The binder covers a patch of a Burkholderia DNA-binding protein where helices give way to short loops. The surface mixes alanines and larger nonpolar side chains with polar and charged ones. The binder is a nanobody, which meets it with three loops, CDR1, CDR2 and CDR3. Every structure and outcome here is computed, and none comes from measurement.

Target sequence: MCAMAYAEFQQELKKAQLTAREFARLIKMNESSITNYSSKGTVPSHLAVIAKLIGTMAAHEIDFRRVIRQMRIEPKRPRGGGTFPAVEKTRSETTRDDES

Starting nanobody: QVQLVESGGGVVQPGRSLRLSCAASGFTANAVFVGWYRQAPGKQRELVASIKIYIGEINYADSVKGRFTISRDNSKNTMYLQMNSLKPEDTAVYYCATRLYTRDGLKEYWGQGTQVTVSS

Predicted structure:
């Protein structure tokens, strides 16, 4: 995937009625990171893929918000940050609804 | 605050033409679907013509193929229905509709309708 011009990124988001900040919130990334790409004129390829997929789903009247929420995207973790304490974490590697 | 206002309806003789307009306000330029529906007295509302905007698919009801043409002017935020070779069975209230995403999902918006009467 090649990098995407920021204007093209905006056009994909317009299909879905998303601002760049709403897009960042939807995929749980830092909103200022998206804003910085405006001044750079391009977005990185991984965001371009996500934006293109969202725009395509919107064009076909697919509920992309539901699809993304079902993925249970975690907020970005600090790189090289702390270790997690042993074992009081929820059972995140099993689907909670399937065990009920 | 999406609003759609239809215009261009009226009473015409069979075989004549009318052009309906649907003016939109409130950011419908990013709609994913625009369409014209009609409802004759005592009948259910039916799709007449539609555009899936970003796919570019245009669809027509069988009863109007070859006679009606849907189009839009994105710069004026306006959709049109050119109705040629009108027949008495085209008599109905015509509604424009659009679908677009909001934060609450895909929403559908309707105009108030414009009357088209084809009488001989």
């Amino acid at each position: 995937m090649c990098a995407m011009a920021y204007a093209e990124f905006q056009q994909e988001l317009k299909k879905a009625q998303l601002t760049a900040r709403e897009f960042a919130r939807l995929i749980k990334m830092n909103e200022s990171s998206i804003t910085n790409y405006s001044s750079k004129g391009t977005v990185p390829s991984h965001l371009a893929v996500i934006a293109k997929l969202i725009g395509t789903m919107a064009a076909h009247e697919i509920d992309f918000r539901r699809v993304i929420r079902q993925m249970r995207i975690e907020p970005k973790r600090p790189r090289g940050g702390g270790t997690f304490p042993a074992v009081e974490k929820t059972r995140s590697e099993t689907t909670r609804d399937d065990e009920s | 605050q999406v609003q759609l206002v239809e215009s261009g309806g009226g009473v015409v003789q069979p075989g004549r033409s009318l052009r309906l307009s649907c003016a939109a306000s409130g950011f419908t330029a990013n709609a994913v679907f625009v369409g014209w529906y009609r409802q004759a007295p005592g009948k259910q509302r039916e799709l007449v013509a539609s555009i899936k905007i970003y796919i570019g698919e245009i669809n027509y009801a069988d009863s109007v193929k070859g006679r009606f043409t849907i189009s839009r002017d994105n710069s004026k935020n306006t959709m049109y229905l050119q109705m040629n070779s009108l027949k008495p069975e085209d008599t109905a209230v015509y509604y424009c509709a659009t679908r677009l995403y909001t934060r609450d999902g895909l929403k559908e918006y309707w105009g108030q309708g414009t009357q088209v009467t084809v009488s001989s």

Residues are numbered sequentially along each chain, not by an antibody scheme. Each mutant is built from the best design so far and compared with it.

What happens on swapping the binder's valine 32 to serine and arginine 103 to tryptophan? Val32, in CDR1, rests against the target's Glu61, while Arg103, in CDR3, grazes its Glu22, Arg65 and Arg69.

Prediction: The mutant is less likely to bind, and the model cannot place it reliably. Either swap could be responsible.

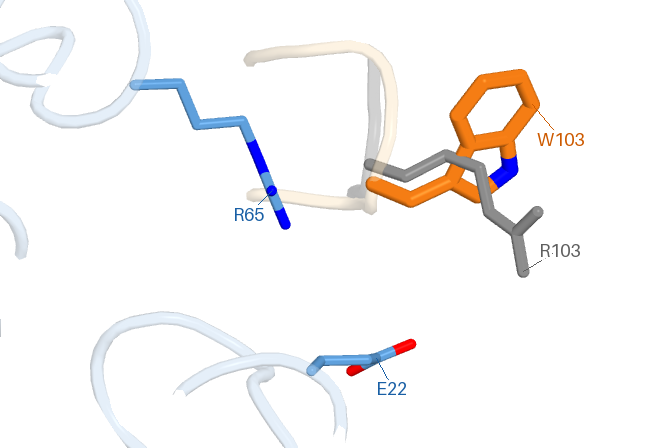
Arginine 103 to tryptophan, overlaid on the earlier pose near target Glu22 and Arg65, with the old side chain gray, the new one orange and target residues blue. Here and below, any dashes link polar atoms that lie close in one sampled model; the text goes by what most predictions agree on, which may be fewer bonds.

What about phenylalanine 27 to glutamine with tyrosine 101 to threonine? Phe27, in CDR1, brushes target Gln17. Tyr101, in CDR3, lies against target Ala16, Gln17, Ala58 and Phe64 and hydrogen-bonds to the backbone of Ile62.

Prediction: By the model, binding is less likely, with no dependable pose. Threonine is probably too small to replace the ring at 101, though the other swap may contribute.

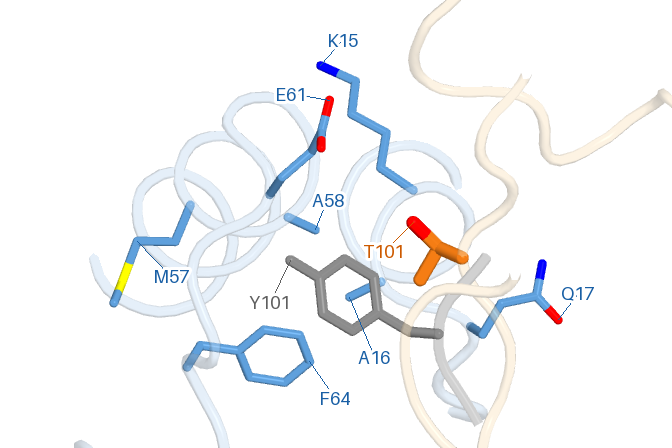
Tyrosine 101 to threonine, among target Ala16, Gln17, Ala58 and Phe64.

How does tyrosine 54 to glycine fare alongside tyrosine 101 to arginine? Tyr54, in CDR2, leans on target Lys15 and Ala59, and Tyr101 covers the area around target Ala58 and Phe64.

Prediction: This pair is less likely to bind, and its modelled position is uncertain. Glycine removes a side chain and arginine brings charge to a largely nonpolar spot, so both are plausible causes.

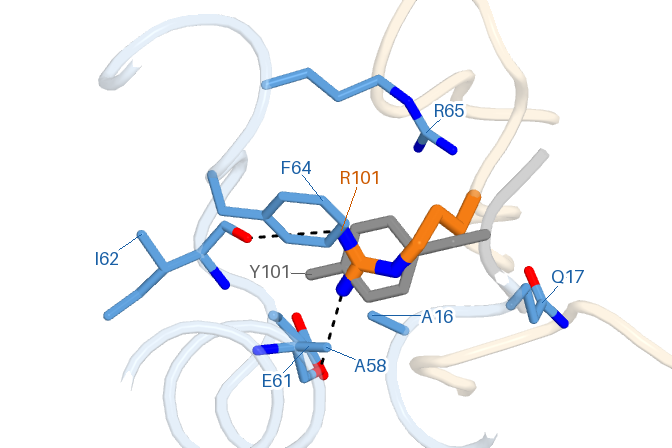
Tyrosine 101 to arginine, near target Ala58, Glu61 and Phe64.

What does lysine 52 to tyrosine do? This CDR2 lysine only just reaches target Glu61.

Prediction: The model finds binding about as likely as before, so the swap is not kept. Tyr52 lies against Glu61 and hydrogen-bonds to it, which shows that an added contact need not improve a design.

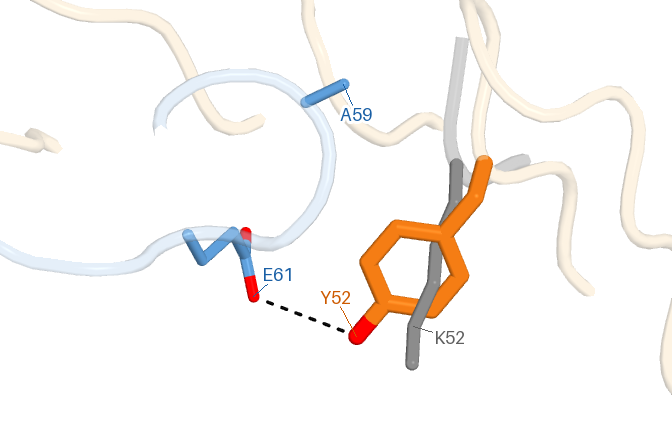
Lysine 52 to tyrosine, beside target Ala59 and Glu61.

In CDR3, Arg99 forms a salt bridge with target Glu61. What follows from arginine 99 to tryptophan?

Prediction: Binding becomes less likely, and the model settles on no clear pose. A bulky neutral ring cannot balance the glutamate's charge, which may explain the loss.

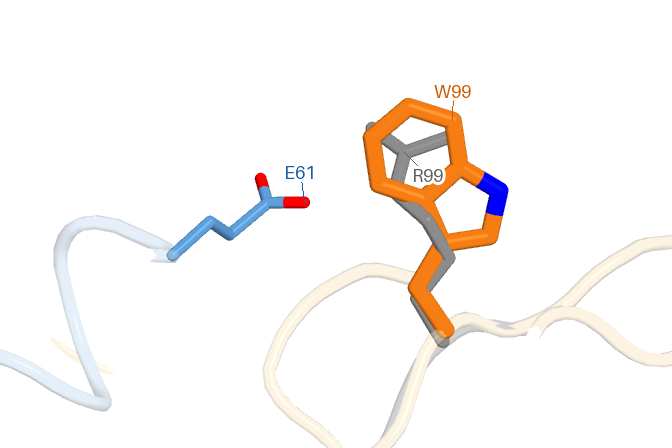
Arginine 99 to tryptophan, overlaid on the earlier pose beside target Glu61.

And arginine 99 to serine, which puts a small polar residue in place of that same partner of Glu61?

Prediction: This mutant is also less likely to bind by the model, again without a reliable placement. Since large and small replacements both lose ground, the missing charge is the likelier reason.

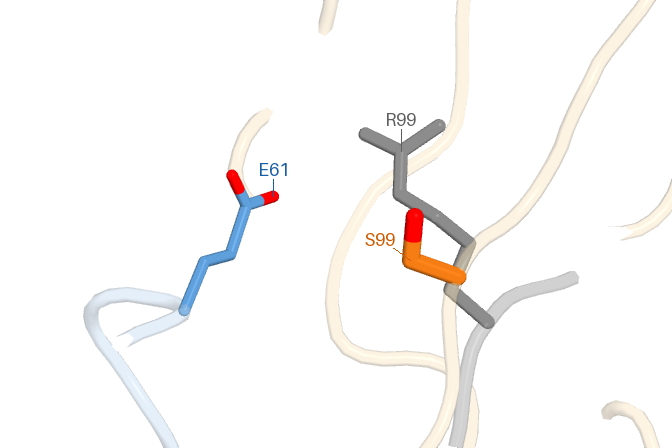
Arginine 99 to serine, with target Glu61.

What comes of tyrosine 101 to phenylalanine? The swap keeps the ring that meets target Ala16, Gln17, Ala58 and Phe64, and removes its hydroxyl.

Prediction: The mutant is far more likely to bind, by the model, and becomes the best design so far. Phe101 sits against target Ala58, Glu61, Ile62 and Phe64, without the hydrogen bond to Ile62. The hydroxyl may have been costly to bury, or may have held the ring in a poorer position.

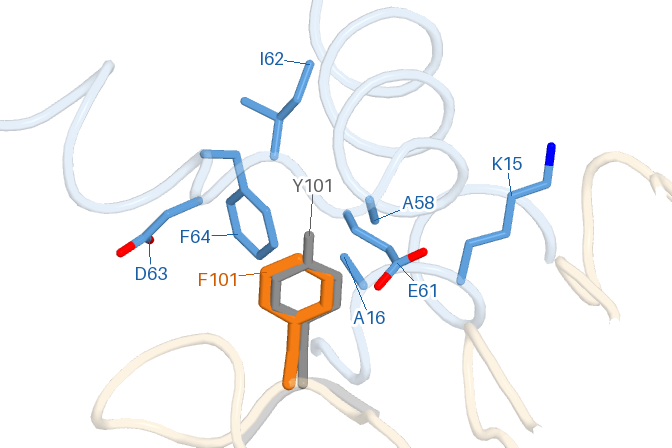
Tyrosine 101 to phenylalanine, among target Ala58, Glu61, Ile62 and Phe64.

With Phe101 carried forward, what does tyrosine 54 to histidine do where the binder meets target Lys15 and Ala59?

Prediction: The model rates binding less likely. His54 keeps the same neighbours, though its smaller ring may cover them less well. The binder's Arg103 also comes near target Arg25, a possible source of repulsion.

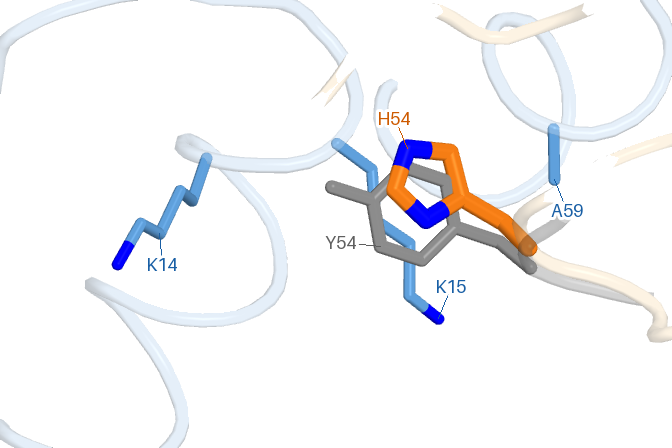
Tyrosine 54 to histidine, beside target Lys14, Lys15 and Ala59.

What if phenylalanine 101 to isoleucine accompanies leucine 106 to aspartate? Phe101 touches target Ala58, Glu61, Ile62 and Phe64, and Leu106, also in CDR3, flanks Glu61.

Prediction: Binding is far less likely, and no trustworthy pose is computed. Aspartate could repel Glu61 and isoleucine lacks the ring's flat face, but these effects cannot be separated.

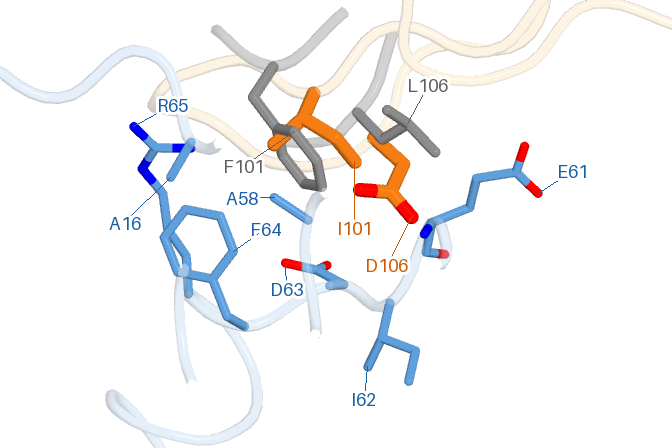
Phenylalanine 101 to isoleucine and leucine 106 to aspartate, near target Ala58, Glu61 and Phe64.

How does lysine 52 to tyrosine behave now that Phe101 is present? Lys52 still only skims target Glu61.

Prediction: The modelled chance of binding is essentially unchanged, and lysine stays. Tyr52 again touches and hydrogen-bonds to Glu61, and Phe101 reaches target Asp63, but the binder's Phe33 leaves Glu61. The gains and the loss may cancel.

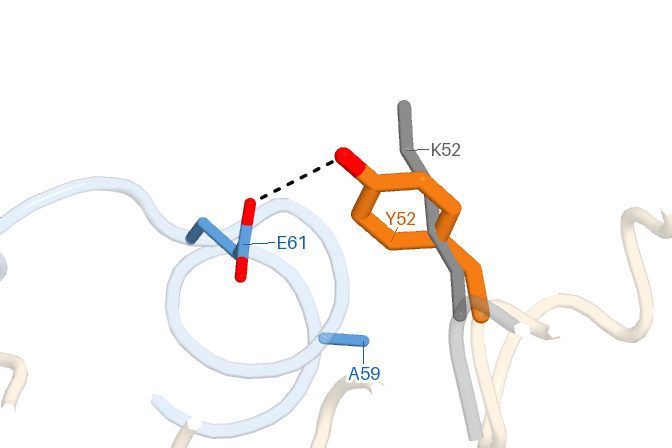
Lysine 52 to tyrosine, next to target Ala59 and Glu61.

What results from tyrosine 54 to serine plus phenylalanine 101 to tyrosine? The first ring covers target Lys15 and Ala59, the second the area around target Ile62 and Phe64.

Prediction: The mutant is far less likely to bind, and the model cannot position it with confidence. Restoring the hydroxyl reverses the earlier gain and could be explanation enough, leaving serine's share unknown.

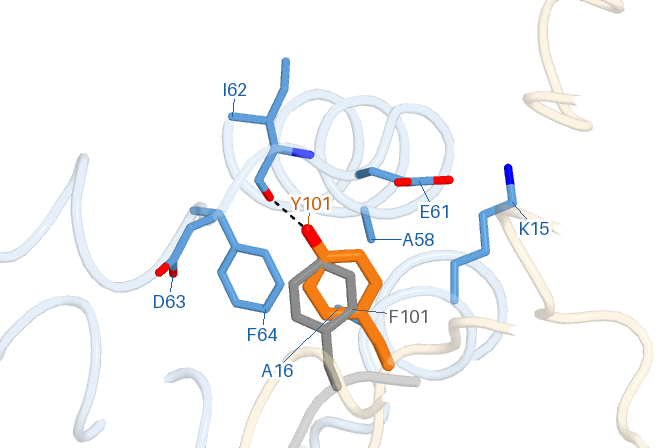
Phenylalanine 101 to tyrosine, among target Ala58, Ile62 and Phe64.

Arg99 pairs with the charge of target Glu61, and Leu106 lies alongside that glutamate. What about arginine 99 to leucine with leucine 106 to threonine?

Prediction: The model makes binding far less likely and gives no firm pose. Leucine cannot form the salt bridge, consistent with the earlier losses at 99, and threonine may add to the cost.

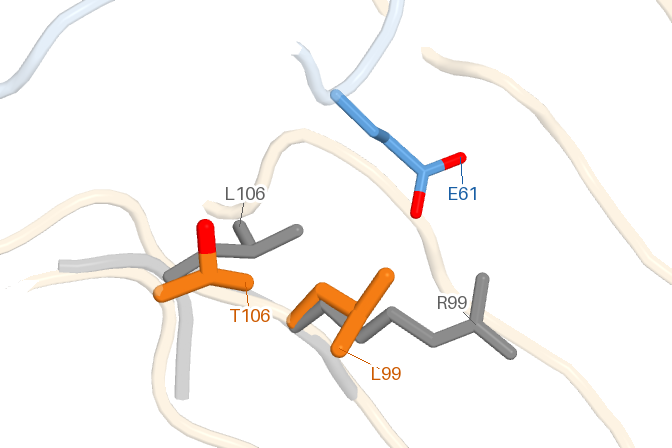
Arginine 99 to leucine and leucine 106 to threonine, overlaid on the earlier pose by target Glu61.

What does a charge reversal, arginine 103 to glutamate, do? Arg103 now makes only glancing contact with target Arg65.

Prediction: Binding is about equally likely by the model, so the swap is dropped. Glu103 merely brushes target Arg65 and Arg69, probably too loosely for its charge to matter.

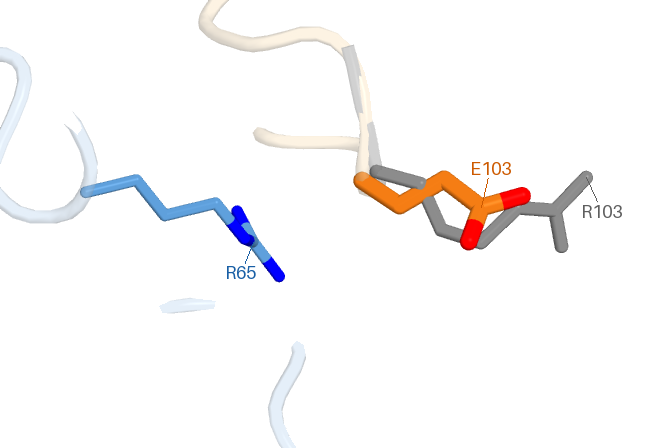
Arginine 103 to glutamate, near target Arg65.

How about phenylalanine 101 to valine with arginine 103 to aspartate? The ring lies by target Ala58, Ile62 and Phe64, and the arginine skirts target Arg65.

Prediction: This mutant is far less likely to bind, with no convincing modelled complex. Because 103 tolerates glutamate, suspicion falls on the small valine, although neither swap is tested alone.

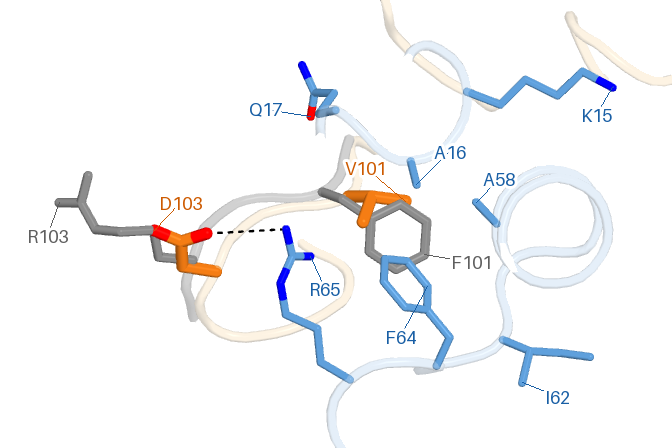
Phenylalanine 101 to valine and arginine 103 to aspartate, with target Ala58, Phe64 and Arg65.

What happens with only leucine 106 to histidine, where leucine rests on target Glu61?

Prediction: By the model, binding is far less likely and the pose is unresolved. Leucine may fit closely and shelter the salt bridge from water, but its contact alone does not explain so large a loss.

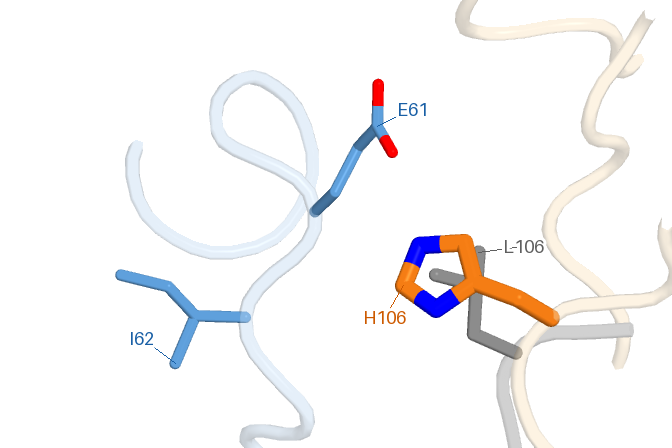
Leucine 106 to histidine, beside target Glu61 and Ile62.

What do tyrosine 54 to glutamate and isoleucine 55 to leucine do in CDR2? Tyr54 meets target Lys15 and Ala59, and Ile55 meets target Ala59 and His60.

Prediction: The pair is less likely to bind in the model, even with glutamate near a lysine. Both new residues keep the old neighbours, so the contacts offer no clear reason.

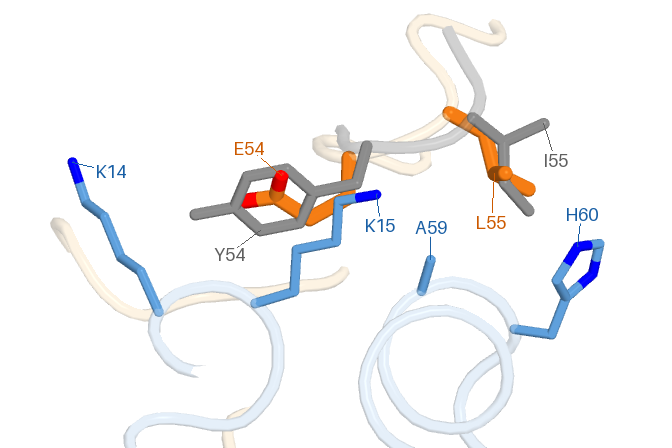
Tyrosine 54 to glutamate and isoleucine 55 to leucine, by target Lys15, Ala59 and His60.

What if lysine 52 to tyrosine joins phenylalanine 101 to tryptophan? Lys52 grazes target Glu61, while Phe101 contacts target Ala58, Glu61, Ile62 and Phe64.

Prediction: The model finds this mutant more likely to bind, and both swaps enter the best design so far. Trp101 keeps those neighbours, adds target Ala16, Gln17 and Asp63, and hydrogen-bonds to the backbone of Ala58. Tyr52 hydrogen-bonds to Glu61, while the binder's Phe33 loses Glu61 and its Tyr54 loses Ala59. Since Tyr52 alone changes little, the larger ring at 101 probably supplies the gain.

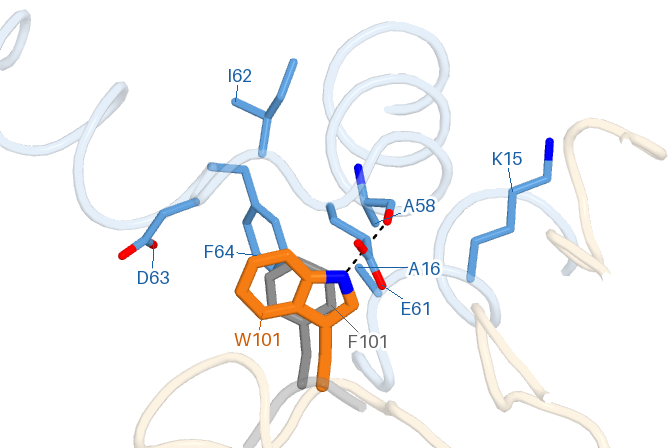
Phenylalanine 101 to tryptophan, among target Ala16, Ala58, Asp63 and Phe64.

What does tryptophan 101 to methionine do, replacing the ring that spans target Ala16, Ala58 and Phe64 with a flexible nonpolar chain?

Prediction: Modelled binding is far less likely. Met101 still touches target Ala58, Glu61, Ile62 and Phe64, but loses the hydrogen bond and the wider reach. Being nonpolar is apparently not enough.

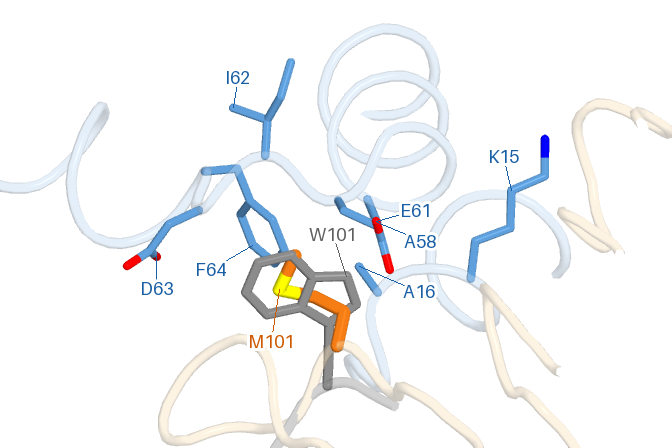
Tryptophan 101 to methionine, near target Ala16, Ala58, Ile62 and Phe64.

How does tyrosine 54 to histidine fare with isoleucine 55 to proline? Tyr54 now rests on target Lys15, and Ile55 on target Ala59 and His60.

Prediction: The mutant is less likely to bind, by the model. His54 keeps Lys15 and the binder's Asn30 gains a backbone hydrogen bond with target Gln17, but Pro55 makes no lasting contact. That may matter, though histidine alone was already unfavorable.

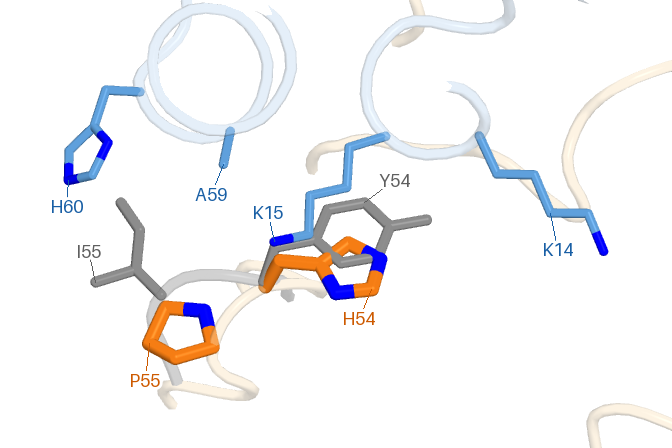
Tyrosine 54 to histidine and isoleucine 55 to proline, beside target Lys15, Ala59 and His60.

The best design overall carries lysine 52 to tyrosine and tyrosine 101 to tryptophan. By the model it is far more likely to bind than the starting nanobody, with moderate confidence in the interface.

Final nanobody: QVQLVESGGGVVQPGRSLRLSCAASGFTANAVFVGWYRQAPGKQRELVASIYIYIGEINYADSVKGRFTISRDNSKNTMYLQMNSLKPEDTAVYYCATRLWTRDGLKEYWGQGTQVTVSS

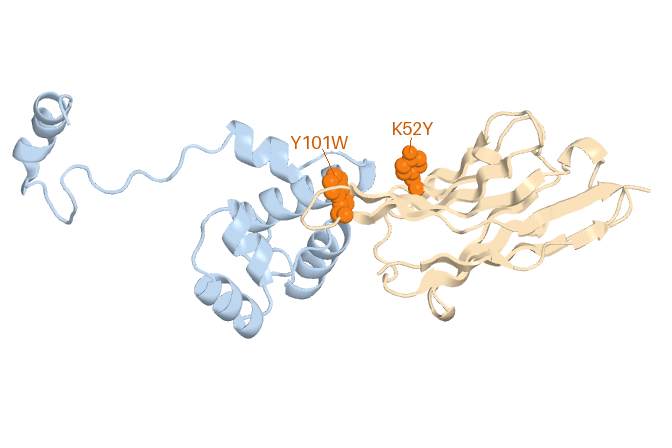
The final complex, with the target pale blue, the binder pale orange and its changed side chains, Tyr52 and Trp101, as orange spheres.

Against this target, the predictions favor an aromatic ring without a hydroxyl at binder position 101, preferably tryptophan, which spans the patch around target Ala58 and Phe64 and bonds to its backbone. Around target Glu61 they favor arginine at 99 for the salt bridge and leucine at 106 for packing. Tyr54 and Ile55 are best retained in CDR2, whereas 52 accepts lysine or tyrosine and 103 accepts arginine or glutamate. They disfavor small, flexible or charged residues at 101, loss of the positive charge at 99, and polar replacements at 106, although several of those swaps appear only in pairs.